# Designing a minibinder for the exposed strands of CcmA

An exposed β-strand poses a two-part chemical problem. Its free backbone groups need hydrogen-bond partners to take the place of water, and its mix of greasy and charged side chains needs compatible neighbours. Here a 74-residue minibinder faces such a site on the cell shape determination protein CcmA from Chromatiaceae.

Target sequence: MMFKRQKKSKCSAQLDTLIGEHTRIEGDITFSGGLRVEGYVKGDILAEEEDSLLTISQDGAIEGQVKVPYIILNGSITGDVHARERIELAHQAQIHGDVYYHFIEMAVGAKINGSLIHMEEKQIPNLKLATGADRETTSPIQGLKESNT

Starting binder: GYVDIEFTLNGDPQPLRVRYDPDYETEPGVNELKFKGPSGSATLVIEYDPEEQVLRVYLKDDPDNPEIYYLNRQ

Predicted starting complex, target first:
Amino acid sequence: MMFKRQKKSKCSAQLDTLIGEHTRIEGDITFSGGLRVEGYVKGDILAEEEDSLLTISQDGAIEGQVKVPYIILNGSITGDVHARERIELAHQAQIHGDVYYHFIEMAVGAKINGSLIHMEEKQIPNLKLATGADRETTSPIQGLKESNT
Amino acid sequence: GYVDIEFTLNGDPQPLRVRYDPDYETEPGVNELKFKGPSGSATLVIEYDPEEQVLRVYLKDDPDNPEIYYLNRQ
């Protein structure tokens, strides 16, 4: 029959929710669609839909875990970030915590104080990588171990 | 504009896109990014040089081997 490739609608769920710059929230937020944070949130932010977008303005700040498939960050996050599909950091963006990502785009000047961990939904198939791709004559940028410095 | 940097950590690709805007980013800049994978980690340094219009990308513990991306010769 037919399995239409589900076109990833880039969801442009326009802005559904705005937390304005004079607003402070303490508590967890679950949302779907588009959320824009211009104020301060102390709590976890969780998206329920795969096309959900979190946008954080330059004065916006989040302290807590962020689990949202699409993130555009101009302000700051203190806590771990799980951006399953895409995260974009503007030049003023700051993250203090670990970032789990699939695609990352960052402007020059953005800062991540923590580790970047690339996520693949099919990480189990990675065990088949012994197909010689790493046979050896590899690229020069191949960090096998962290240096202690 | 942007540059797509191909970086592999223990055989696993770590895709990274760096954006620059020559009308906005007129100052030099440095990004340090620590990538962590199942069997190791590495810190990548990205130096933006607006005078020469390049990005220099290298491992923090191997700075003498940069890859150079020319930004305005596209």

All structures and binding effects below come from a model's predictions, with no bench measurement behind them.

In the starting complex, the binder's Arg17 and Arg19 pair their backbones with the target's Ile104, Met106 and Val108, while its Lys34 and Lys36 pair with target Leu116. Each variant makes one replacement in the template, meaning the best binder so far. Replaced residues always belong to the binder.

## The periphery and the Met106 patch

Asp61→Val changes a loop residue that has no steady contact with the target. The variant underperforms badly in silico. Valine finds no partner either, and the pose shifts, bringing binder Leu16 against target Ile104. The contacts don't explain the loss, though aspartate often stabilizes turns and a β-branched side chain may distort this one.

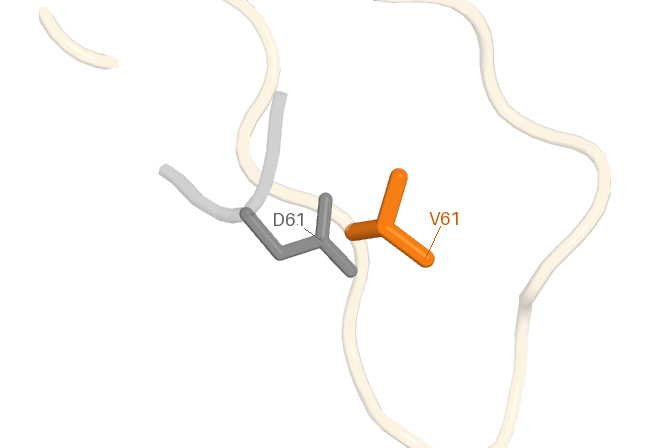
Asp61→Val, with no target residue near enough to draw; close-ups show the old side chain in gray, the new one in orange and target residues in blue. Only one of the repeated predictions is pictured each time, with dashes for its possible hydrogen bonds; some don't hold up in repeat predictions, and the text doesn't count them.

Leu59→Met alters a fifth-strand residue that just grazes target Gln142. Computed binding stays about level. The pose moves and methionine holds no steady contact, suggesting that the original touch contributes little.

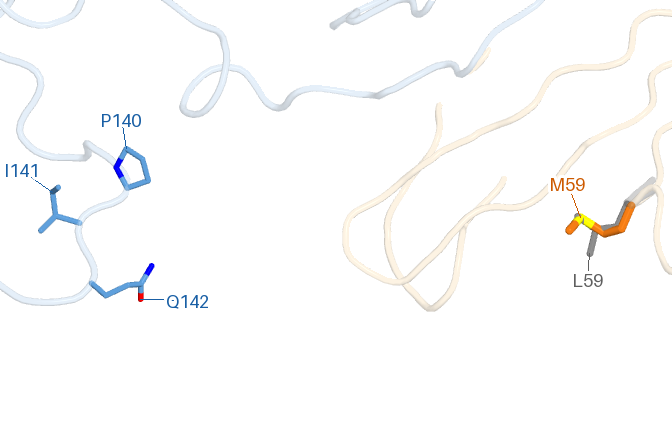
Leu59→Met beside target Pro140, Ile141 and Gln142.

Leu16→Glu puts a charge on the second strand, where leucine packs against target Met106. The modelled interface deteriorates sharply. No reliable pose emerges, so there are no new contacts to read. A carboxylate would probably have to shed water here without gaining a compensating partner.

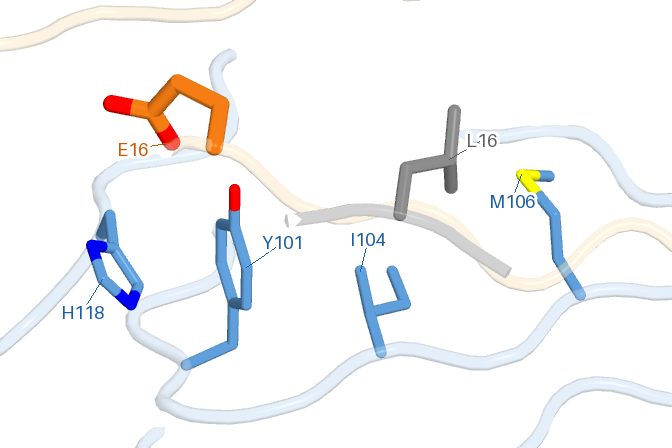
Leu16→Glu, laid onto the template's pose, with target Tyr101, Ile104, Met106 and His118.

## Around Val108 and the outer strands

Gly29→Gln adds a side chain at a third-strand position with no stable target contact. This variant outperforms the starting binder in silico and becomes the template. Gln29 packs against target Val108 and Gly109, and in the shifted pose binder Glu25 meets target His91 and Val108. Glutamine plausibly fills space that glycine leaves empty, and it may also steady the strand.

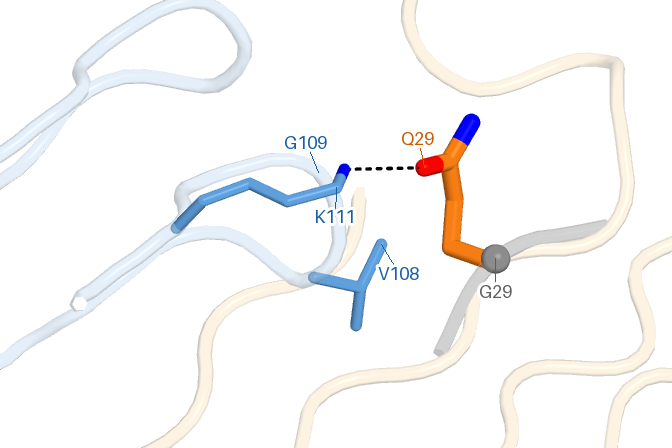
Gly29→Gln with target Val108, Gly109 and Lys111.

Phe7→Val shrinks a loop residue that brushes target Ile141. The modelled interface is essentially unchanged, so the template stays. Valine loses that touch, while the pose shifts and binder Leu16 reaches target Ile104. The ring appears dispensable in this setting.

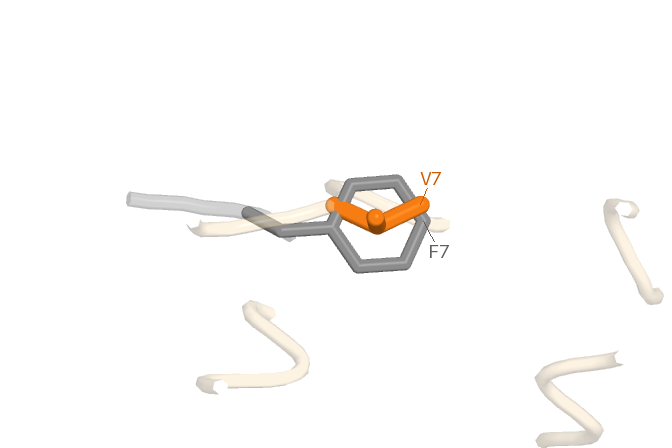
Phe7→Val, with no target residue in drawing range.

Val3→Arg introduces a positive charge on the first strand, where valine makes no lasting target contact. Computed binding hardly moves. Arginine gains no steady partner and presumably remains solvated, although binder Tyr20 settles against target Val108 as the pose adjusts.

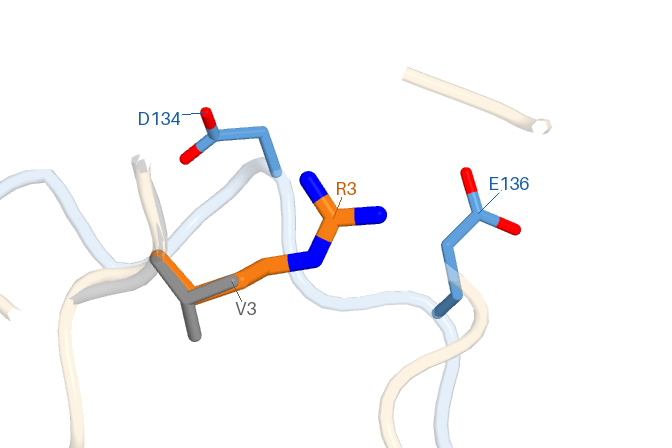
Val3→Arg with target Asp134 and Glu136.

Glu32→Ala trims a third-strand residue that only skims target Ile112. The variant performs on a par with the template in silico. Alanine keeps the same faint contact in a shifted pose, so the carboxylate seems to add little.

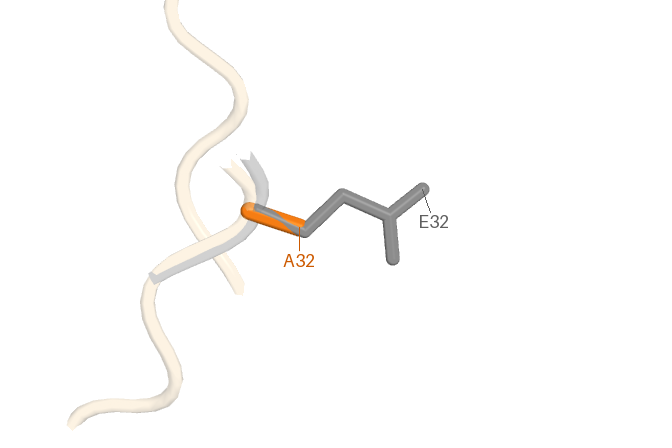
Glu32→Ala, with no target residue close enough to show.

## The paired strands and their side chains

Lys34→Met removes the charge from a residue whose backbone hydrogen-bonds to that of target Leu116. Computed binding holds steady. The pose moves, but methionine retains the bond, as expected for an interaction that uses only main-chain atoms.

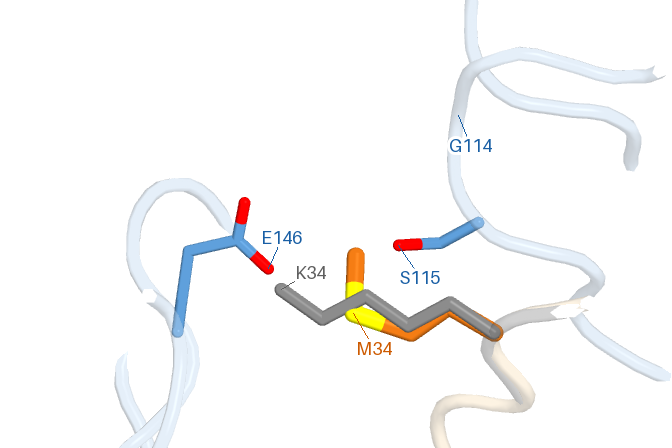
Lys34→Met with target Gly114, Ser115 and Glu146.

Leu16→Gln places a neutral amide where leucine rests on target Met106. Computed binding drops steeply. As with glutamate, the model cannot place the binder with confidence. Charge alone therefore cannot account for both results, and the likelier common cause is the exchange of a hydrophobic side chain for a polar one at a greasy patch.

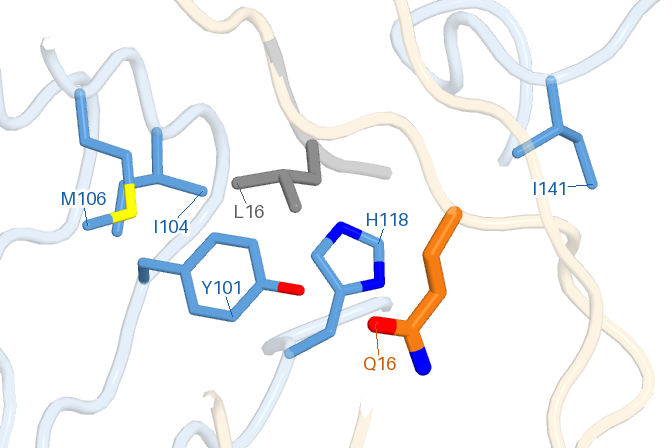
Leu16→Gln, laid onto the template's pose, with target Tyr101, Ile104, Met106, His118 and Ile141.

Arg19→Ser shortens a second-strand residue that packs on target Glu105, forms a salt bridge with it, and pairs with the backbone of target Met106 and Val108. The modelled interface neither improves nor deteriorates appreciably. In a shifted pose, serine loses the salt bridge but keeps the backbone bonds and some packing on Glu105. The ion pair may be worth little because water competes well for exposed charges.

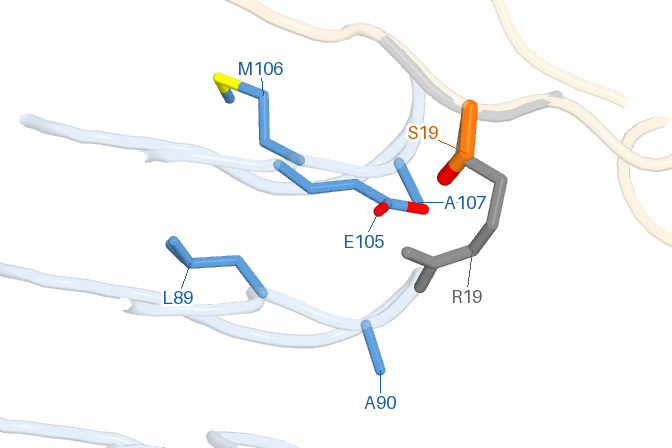
Arg19→Ser with target Leu89, Ala90, Glu105, Met106 and Ala107.

Val30→Leu enlarges a third-strand residue in marginal contact with target Lys111. In silico it roughly ties with the template. Leucine makes no steady contact, so its extra carbon seems to go unused. The pose shifts and binder Tyr24 hydrogen-bonds to target Gln92, without evident benefit.

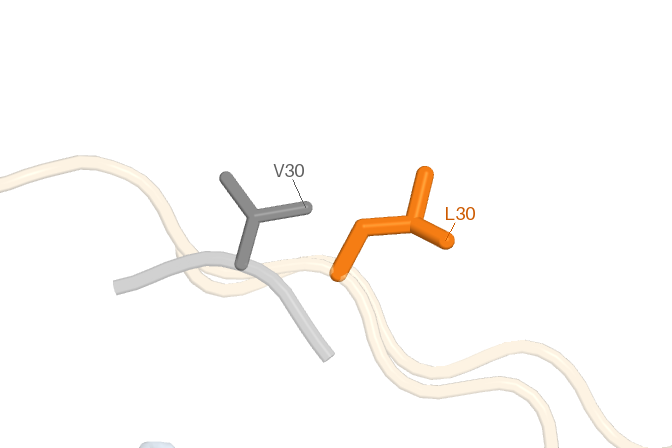
Val30→Leu, with no target residue nearby to draw.

Tyr20→Gln replaces a second-strand ring that lightly touches target Val108. Computed binding is much the same. Glutamine keeps the light touch, but binder Glu25 loses its packing on target His91 and Val108 as the pose moves. That hints that the earlier gain from Gly29→Gln does not depend on those Glu25 contacts.

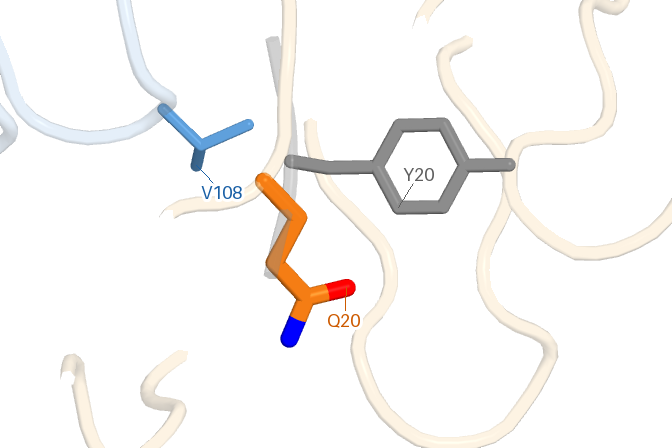
Tyr20→Gln next to target Val108.

## The loops and the target's histidines

Gln14→His changes a loop residue at the fringe of target Tyr101, Leu116 and His118. The modelled interface improves, and this variant, which also carries Gln29, becomes the template. Histidine touches the same residues just as lightly, while the pose shifts and binder Leu16 packs on target Ile104. Better seating of the leucine could help, but that contact also appears with Asp61→Val and Phe7→Val, neither of which brings a gain. The cause remains uncertain.

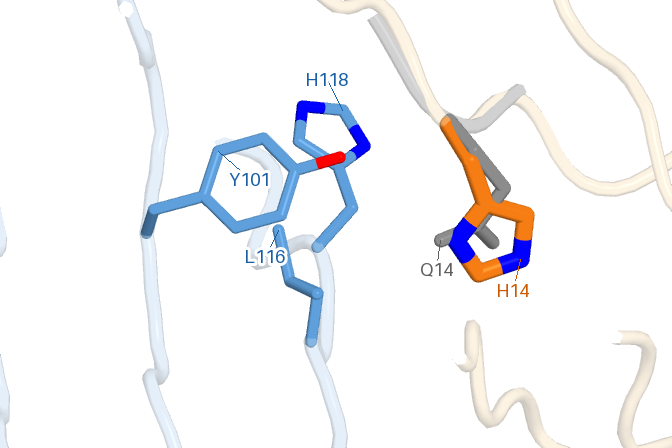
Gln14→His with target Tyr101, Leu116 and His118.

Asn72→Arg alters a loop near the binder's C-terminus, where asparagine has no stable target partner. Computed binding shows no real change. The pose shifts, but arginine also stays unengaged and is probably left in solvent.

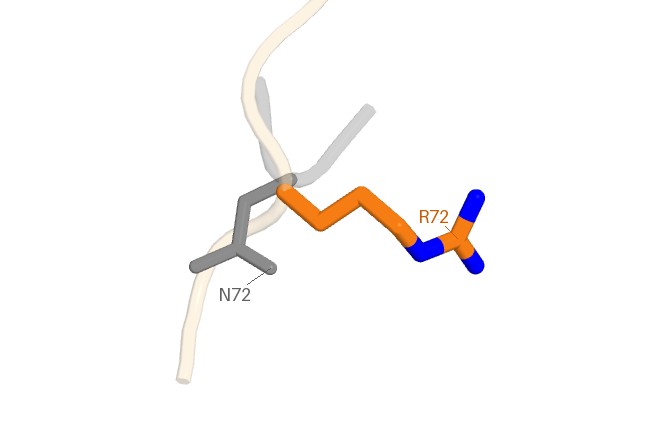
Asn72→Arg, with no target residue within drawing distance.

Pro13→Ile frees the backbone of a loop residue that makes a main-chain hydrogen bond to target His118. The variant matches the template in silico. Isoleucine preserves the bond, and binder Pro15 gains packing on target Tyr101. Proline's rigidity does not seem necessary to present this backbone.

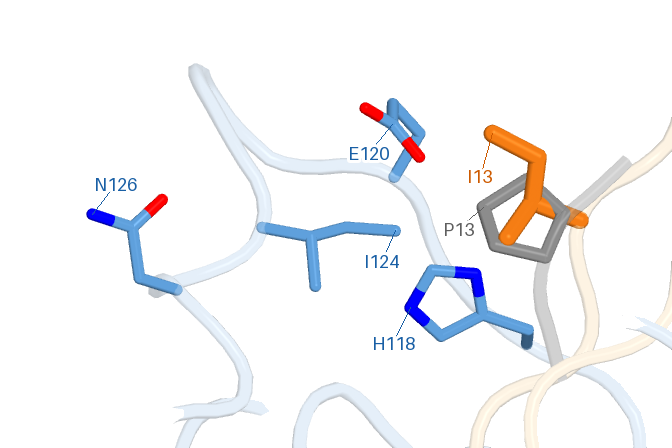
Pro13→Ile with target His118, Glu120, Ile124 and Asn126.

Tyr24→Trp enlarges a loop aromatic that packs against target His91. Computed binding goes down, and tyrosine is kept. Tryptophan still packs on His91, and in the shifted pose binder His14 packs on target His118. The contacts reveal no clear defect, though the wider ring may fit awkwardly and nudge the binder out of position.

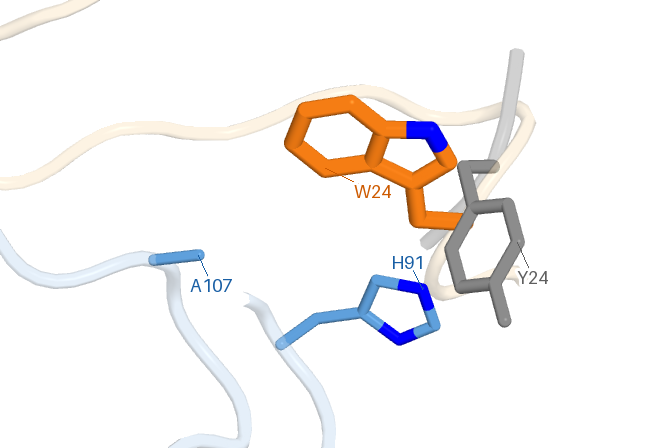
Tyr24→Trp with target His91 and Ala107.

Pro13→Tyr puts an aromatic ring on the residue whose backbone bonds to target His118. The modelled interface is about as good as before, and proline stays. Tyrosine retains the bond and adds packing on His118 as the pose shifts. Together with the isoleucine result, this suggests that the main chain does the useful work here.

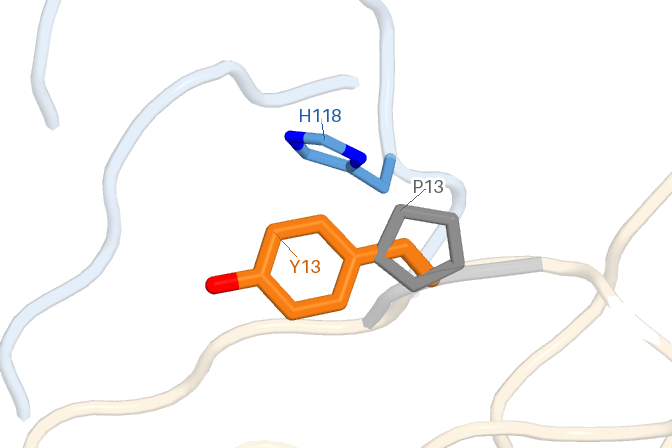
Pro13→Tyr beside target His118.

## What this surface asks of a binder

The best design overall carries Gly29→Gln/Gln14→His. It outperforms the starting binder by a wide margin in silico, and its interface is predicted with confidence.

Final binder: GYVDIEFTLNGDPHPLRVRYDPDYETEPQVNELKFKGPSGSATLVIEYDPEEQVLRVYLKDDPDNPEIYYLNRQ

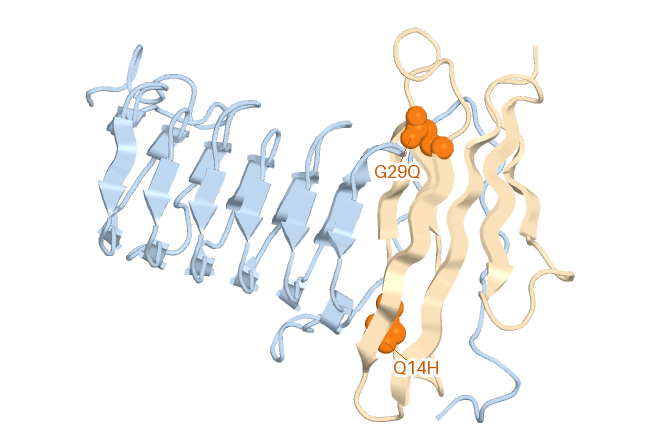
The final complex, with the target in pale blue, the binder in pale orange and the side chains that differ from the start as orange spheres.

The predictions favor a binder that pairs with two stretches of target backbone: binder positions 17 and 19 with Ile104 through Val108, and positions 34 and 36 with Leu116. Position 13 adds a main-chain bond to target His118. Side chains can vary at 13, 19 and 34, where the tested replacements all preserve these bonds.

The clearest side-chain preference is for a hydrophobic residue at binder position 16, where leucine covers target Ile104 and Met106. Binder Leu33 and Phe35 extend the nonpolar contact to target Leu116, though neither is varied. Around this core, the model favors glutamine over glycine at 29, against target Val108 and Gly109, and histidine over glutamine at 14. The final model also lays binder residues 6 to 8, 57, 59 and 67 along target Pro140 through Gly143, but the neutral results at 7 and 59 in earlier templates argue for caution in relying on that patch.

The predictions weigh against polar or charged residues at binder position 16, tryptophan at 24, and valine in place of Asp61, even though that aspartate has no steady target contact. Adding arginine at the unengaged positions 3 and 72 brings no computed benefit.